# Designing a minibinder against a strand edge of a Brachyspira isomerase

An exposed β-strand beside a helix poses a double chemical problem. Its backbone offers hydrogen bonds in a fixed geometry, while the surrounding side chains mix hydrophobic surface with charges that are costly to take out of water. Such a site, on a putative glucosamine-6-phosphate isomerase from Brachyspira, was the target of a 63-residue minibinder.

Target sequence: MNIYIADSYQDYTVFTAKHILNFLEKKQEKKEKLYISVSSQDDTKDIYKEIIENVKNYKINFKNIFIFQQSEYIGLPPTDKNSKAYLLKENLLSKIDIPEENVFLFDGSGDESQMDKQLDIIKKIGRFDVIWYSLTADSTSAGNERMSSLSSLFRIKTLSEHSINEIKDKFEDESKVPTTVFSMGMGFIDMVDTVLLTSSGINNSCSLRDCLEYGISNSSPLSKLQKHSDVTVIADYESSLRLSSQTVFMKIEKNIK

Starting binder: MEVEFFPDDKDAPKVALEEIFKGSILALIPANVSEENLEKARKRVRELREEGYEVVVVYTRRI

All structures and binding outcomes described here were computational estimates, and none was measured.

In the starting model, the binder's fourth strand paired with the target's N-terminal segment: binder Val57, Tyr59, Arg61 and the terminal Ile63 made backbone hydrogen bonds to target Asp7, Ile5, Ile3 and Met1, respectively. Other binder side chains met the target helix carrying Asp11, Val14, Phe15 and Lys18. Each trial applied several swaps to the best design so far, the incumbent, and was judged against it.

## The pairing strand

Trial 1 combined V57I and T60S, and predicted binding was weaker. Binder Ile57 reproduced the valine's contacts with target Asp7 and Asp11. Binder Ser60 still lay against target Tyr4 but lacked the threonine's hydrogen bond to the target Ile3 backbone, and binder Val56 lost touch with target Phe15. These losses may have mattered, although neither swap was isolated. The starting design remained the incumbent.

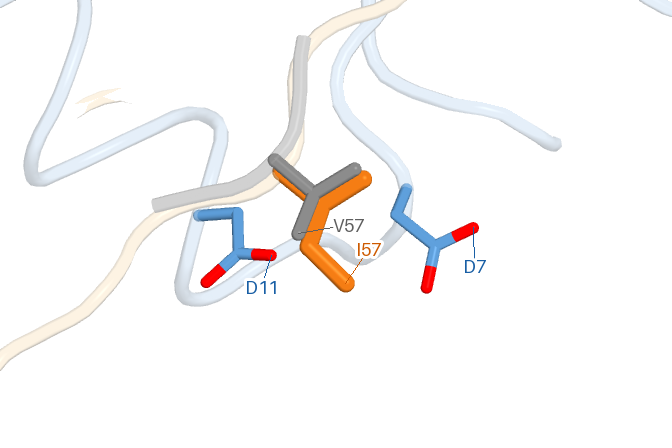
The V57I swap beside target Asp7 and Asp11, with the old side chain in gray, the new one in orange and target residues in blue. Only one of the repeated predictions is pictured each time, with dashes for its possible hydrogen bonds; the description keeps to bonds found in a majority of the models.

Trial 2 introduced L17M, R42V, V58Y and R61G, which made predicted binding much weaker. No reliable bound arrangement emerged, so only the old contacts offered clues. Binder Val58 had nestled against target Tyr4 and Phe15, where tyrosine may have been too large. Glycine at position 61 could also have loosened the strand that paired with target Ile3.

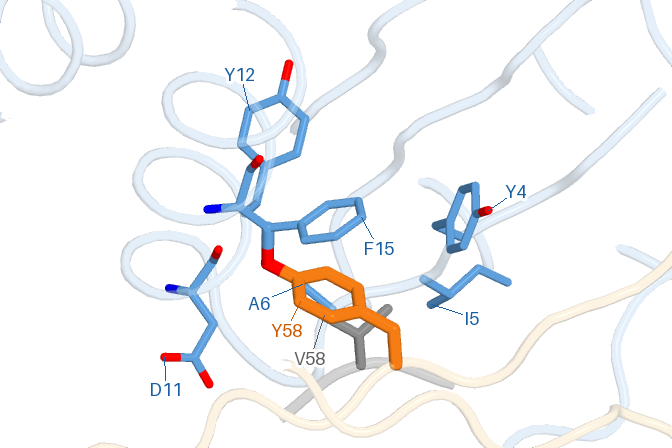
The V58Y swap among target Tyr4, Ala6, Tyr12 and Phe15.

With R42M and R61I in trial 3, predicted binding became stronger. Binder Ile61 kept the backbone pairing with target Ile3 and the contact with Val248, gave up the arginine's hydrogen bond to Gln246, and added packing against Ile5. A β-branched hydrophobic residue plausibly suited both the strand and these nonpolar neighbours. In the binder helix, Met42 only grazed target Asp7, whereas the arginine had rested on Ile256. Both swaps were carried forward, their separate contributions unknown.

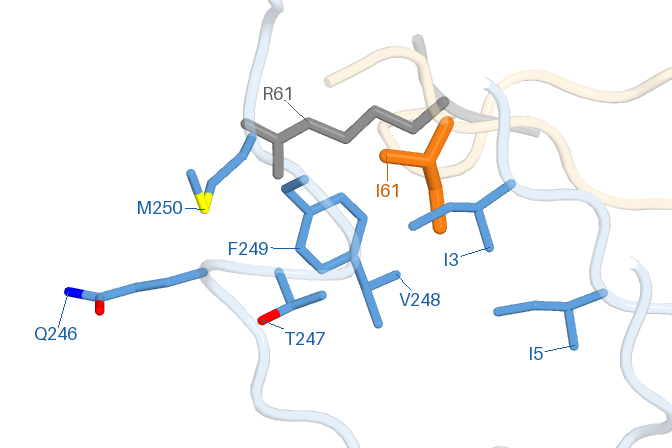
The R61I swap with target Ile3, Ile5, Gln246 and Val248.

Trial 4 made the swaps S24L, V58A, Y59R and R62K; predicted binding was far weaker, and the binder could not be placed with confidence. In the incumbent, binder Val58 had contacted target Tyr4, Ala6 and Phe15, a surface that alanine would cover poorly. Binder Tyr59 had lain against target Ile5 and Asp7, and binder Ser24 had hydrogen-bonded to target Lys18, which a leucine side chain cannot do. Any of these changes could have contributed.

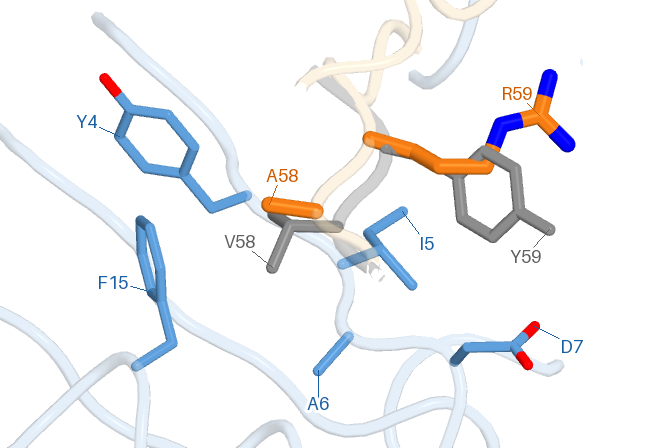
Y59R and V58A, with the variant superposed on the earlier design's pose, near target Tyr4, Ile5, Asp7 and Phe15.

## The C-terminal segment and its neighbours

The pair E54K and I63F, in trial 5, weakened predicted binding. Reversing the charge at binder position 54 removed a salt bridge to target Lys18 and left the new lysine without a lasting partner. At the binder's terminus, Phe63 still touched target Ile3, but the backbone hydrogen bond to target Met1 was gone. Either loss could have explained the result.

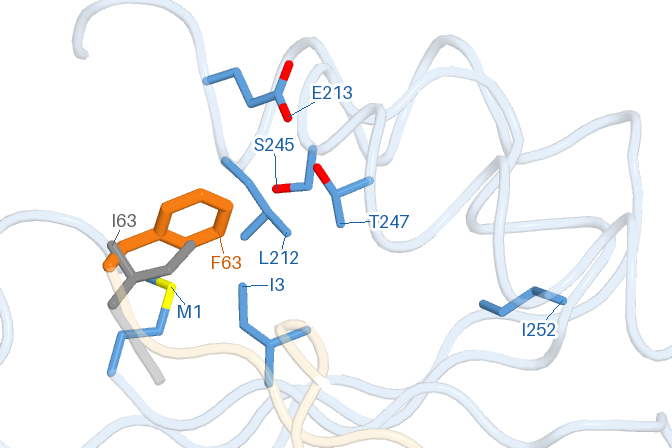
The I63F swap with target Met1, Ile3 and surrounding residues.

Trial 6 brought together R49P, V58A, Y59F and I61L and gave much weaker predicted binding, with no trustworthy model of the complex. Proline removed the binder arginine that had formed a salt bridge with target Asp11, and it may have disturbed the binder helix. Alanine again shortened position 58, while the other swaps removed a hydroxyl near target Asp7 and altered the branching beside target Ile5. Their effects could not be separated.

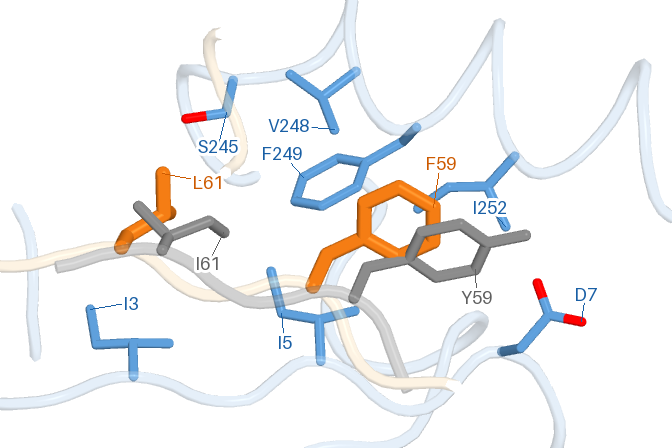
Y59F and I61L near target Ile3, Ile5, Asp7 and Val248.

In trial 7, N32D and V58F sharply weakened predicted binding, and the binder's placement was again uncertain. Binder Asn32 lay in a loop with no persistent target contact, which made position 58 the likelier cause. An aromatic ring there may not have fitted against target Tyr4, Ala6 and Phe15 without pushing the paired strands apart.

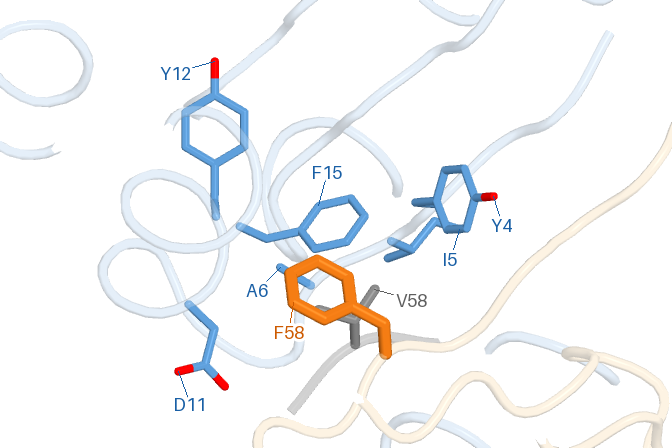
The V58F swap among target Tyr4, Ala6, Tyr12 and Phe15.

Trial 8 combined S24T, N32D, T60E and R62E, and predicted binding was much stronger. Binder Glu60 kept the threonine's packing against target Tyr4 and added a hydrogen bond to it, consistent with a longer side chain ending in a good acceptor. Binder Glu62, like the arginine, only brushed target Met1 and Asn2, and binder Asp32 had no regular partner. Binder Thr24 lacked the serine's hydrogen bond to target Lys18.

The binder's second strand also shifted its contacts: Ile20 moved from target Asn22 and Tyr58 to Lys18, and Phe21 left target Phe15 for Val14 and Asn54. The new bond to Tyr4 was an attractive explanation, but no swap was tested alone. All four entered the incumbent, and the tolerance of N32D here added to the suspicion on V58F in trial 7.

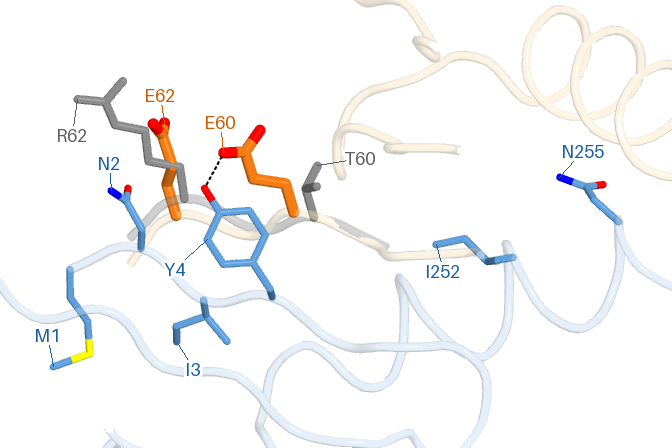
T60E and R62E beside target Met1, Asn2, Ile3 and Tyr4.

## The flanks of the interface

When trial 9 introduced I20D and M42R, predicted binding weakened. Binder Asp20 traded the isoleucine's packing against target Lys18 for a salt bridge to Lys26, and binder Arg42 reached target Ile252, Asn255 and Ile256. Meanwhile, binder Phe21 returned to target Phe15 and left Val14, Asn54 and Tyr58. The new contacts apparently did not repay the packing that was lost.

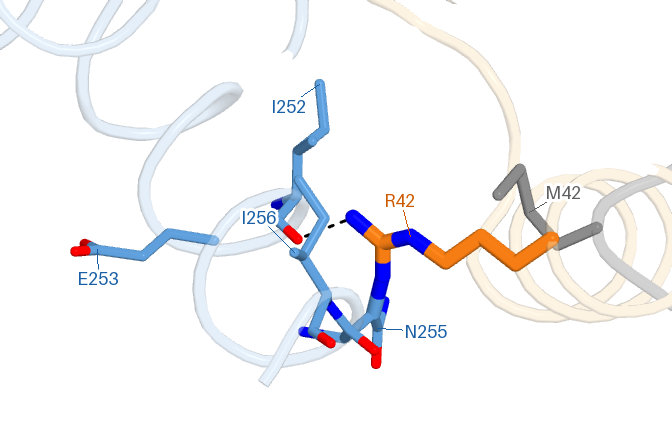
The M42R swap with target Ile252, Glu253, Asn255 and Ile256.

Trial 10 paired I20D with K22D and produced far weaker predicted binding. Binder Asp20 only skimmed target Tyr58, while Asp22, in the adjoining binder loop, gained a hydrogen bond to target Asn57. Binder Phe21 again lost target Val14, Asn54 and Tyr58. Polar contacts gained elsewhere, including a salt bridge from binder Arg49 to target Asp11, did not compensate, suggesting that nonpolar packing served this flank better.

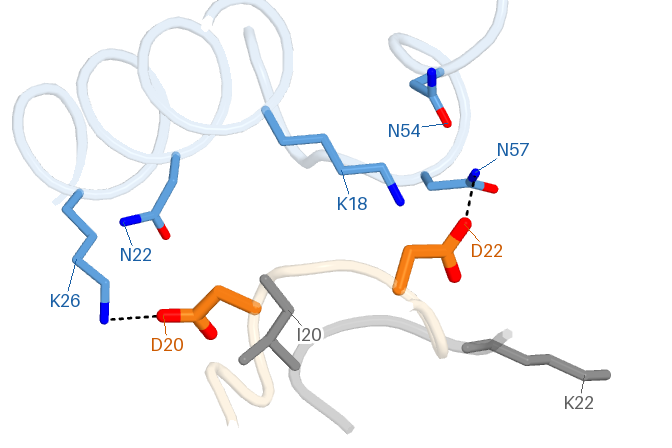
I20D and K22D, with the old binder superposed on the new pose, near target Lys18, Asn22, Lys26 and Asn57.

## The sheet face and the target helix

For L28Y, E39Q, Y59F and I63L in trial 11, predicted binding was much weaker. Binder Phe59 retained the backbone pairing with target Ile5, but its packing shifted from Ile5 and Asp7 toward Val248. Binder Tyr28 added contact with target Phe15, and binder Leu63 hydrogen-bonded to the target Met1 backbone, while binder Phe21 lost target Lys18. This mixture of gains and losses did not readily explain so large a decline.

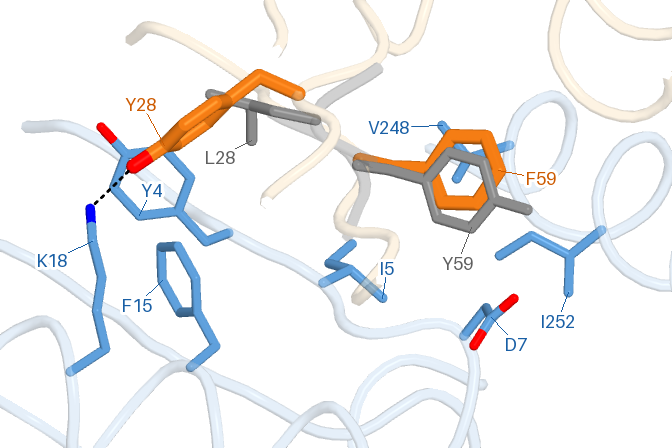
Y59F and L28Y with target Tyr4, Ile5, Asp7, Phe15 and Val248.

Trial 12, comprising E60A and I61R, greatly weakened predicted binding. Binder Ala60 still touched target Tyr4 but no longer hydrogen-bonded to it. Binder Arg61 exchanged packing against target Ile5 for a hydrogen bond to Ser245. Because the backbone pairing with target Ile3 survived, the result suggested that one or both side chains mattered beyond strand pairing alone.

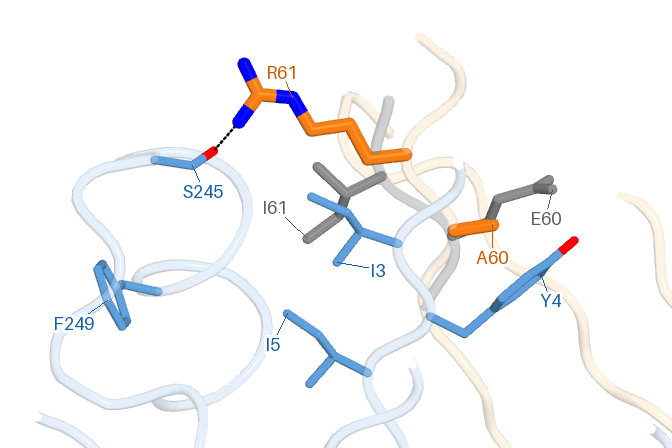
I61R and E60A beside target Ile3, Tyr4, Ile5 and Ser245.

The swaps in trial 13 were L26A and V57A, and they left predicted binding far weaker. Binder Ala26 no longer reached target Phe15. Binder Ala57 kept its backbone hydrogen bonds to target Asp7 and Asp11 but lost the valine's packing against Asp7, and contacts around binder Ile20 and Phe21 rearranged. Reduced hydrophobic coverage and alanine's lower preference for strands were both plausible causes.

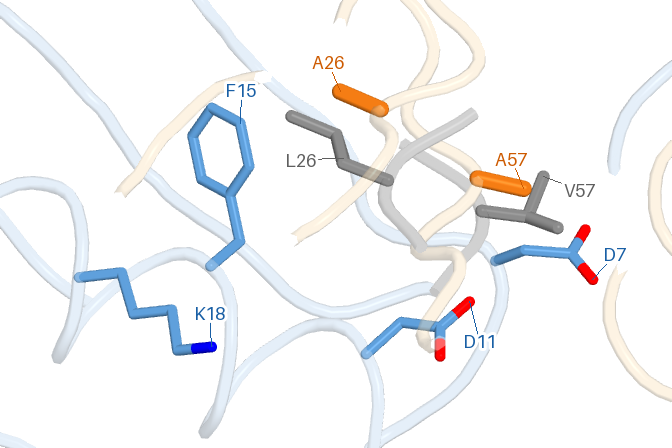
V57A and L26A with target Asp7, Asp11, Phe15 and Lys18.

Trial 14 introduced L38T and V58W. Predicted binding was much weaker, and no dependable complex was obtained. Binder Leu38 had made no sustained target contact, although threonine could have destabilized its helix. Tryptophan probably overfilled the space that binder Val58 had occupied against target Tyr4, Ala6 and Phe15, in line with the earlier aromatic swaps there.

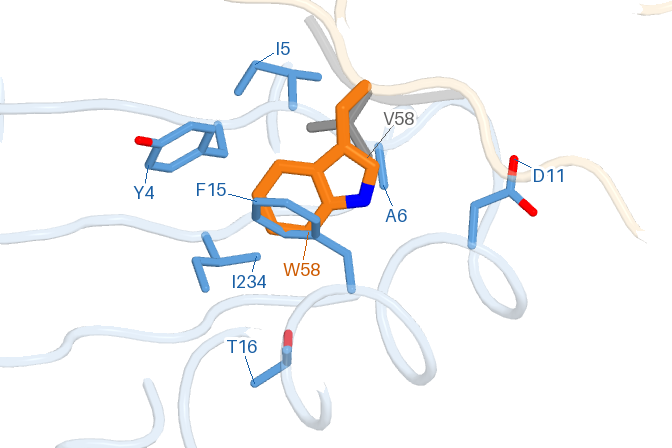
V58W, with the variant superposed on the earlier design's pose, among target Tyr4, Ala6, Phe15 and Thr16.

With F21V, E39R, E60D and E62D, trial 15 gave far weaker predicted binding. Binder Val21 still met target Lys18 and Tyr58 but did not extend to Val14 and Asn54. Binder Asp60 lost the hydrogen bond to target Tyr4 despite keeping the charge, which suggested that glutamate's extra reach mattered. A new hydrogen bond from binder Arg39 to target Asn255 did not offset these changes.

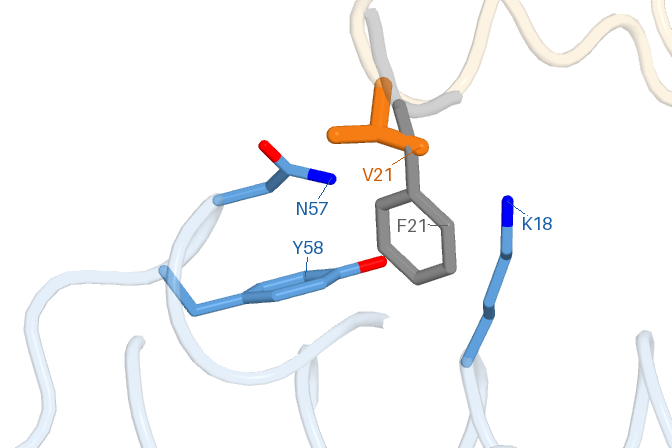
F21V, with the old binder superposed on the new pose, near target Lys18, Asn57 and Tyr58.

In trial 16, I20A and L28F made predicted binding much weaker. Binder Ala20 lost the packing against target Lys18 and formed a backbone hydrogen bond to Tyr58, while binder Phe21 parted from target Val14, Asn54 and Tyr58. Binder Phe28 kept target Tyr4 and added Phe15. The disturbance at position 21 resembled that seen with I20D, hinting that isoleucine had helped to position its neighbour.

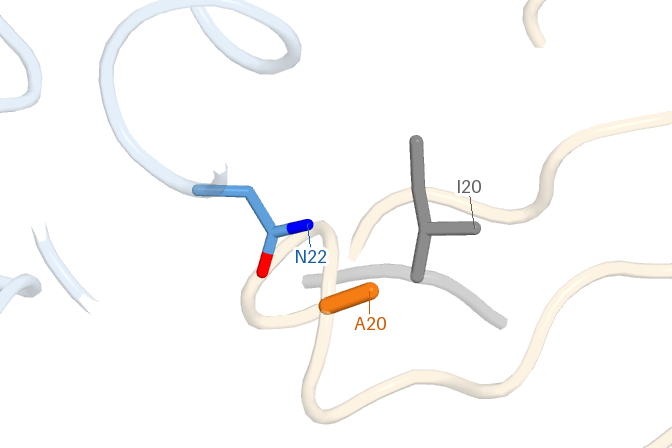
I20A, with the old binder superposed on the new pose, beside target Asn22.

Trial 17 combined L28I and V55S, for which predicted binding was far weaker. Binder Ile28 made only glancing contact with target Tyr4 and Phe15, whereas leucine had packed against Tyr4. Binder position 55 stayed at the margin of target Asp11. Serine might have destabilized the binder's own sheet, but the modest contact changes left the size of the effect unexplained.

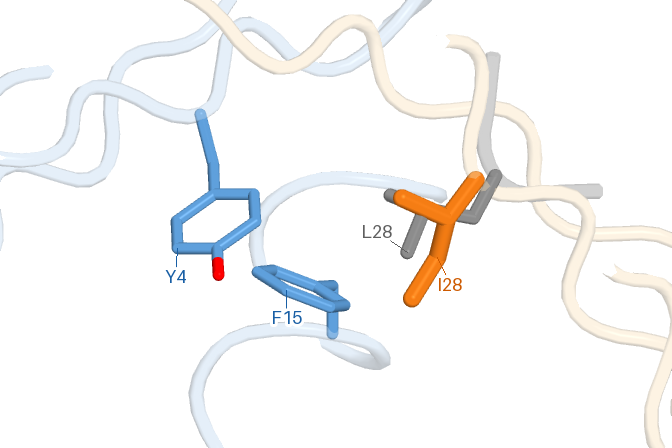
The L28I swap beside target Tyr4 and Phe15.

## The interface as a whole

The best design overall came from trial 8 and carried S24T, N32D, R42M, T60E, R61I and R62E. Its interface was modelled with confidence, and its predicted binding was much stronger than that of the starting design.

Final binder: MEVEFFPDDKDAPKVALEEIFKGTILALIPADVSEENLEKAMKRVRELREEGYEVVVVYEIEI

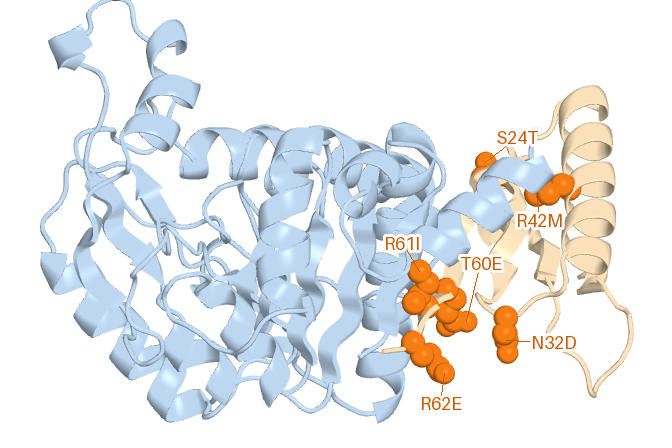
The whole final complex, with the target in pale blue, the binder in pale orange and side chains that differ from the start as orange spheres.

The predictions favored a binder strand paired through positions 57, 59 and 61 with target Asp7, Ile5 and Ile3. Along it, they favored valine at 57 and 58, tyrosine at 59, a glutamate at 60 long enough to hydrogen-bond to target Tyr4, and isoleucine at 61 against target Ile5. Position 58 appeared especially sensitive to size, since every variant with alanine or an aromatic residue there lacked a reliable complex. Beside the strand, the preferred design placed binder Leu26 on target Phe15, binder Leu28 on target Tyr4, and the bulky nonpolar Ile20 and Phe21 against target Lys18.

The predictions disfavored variants that trimmed these side chains, put aspartate at position 20 or a ring at 28, or introduced glycine into the strand or proline into the helix. Added peripheral contacts did not rescue variants that had lost packing elsewhere. Because every trial changed several residues, each positional preference remained an inference.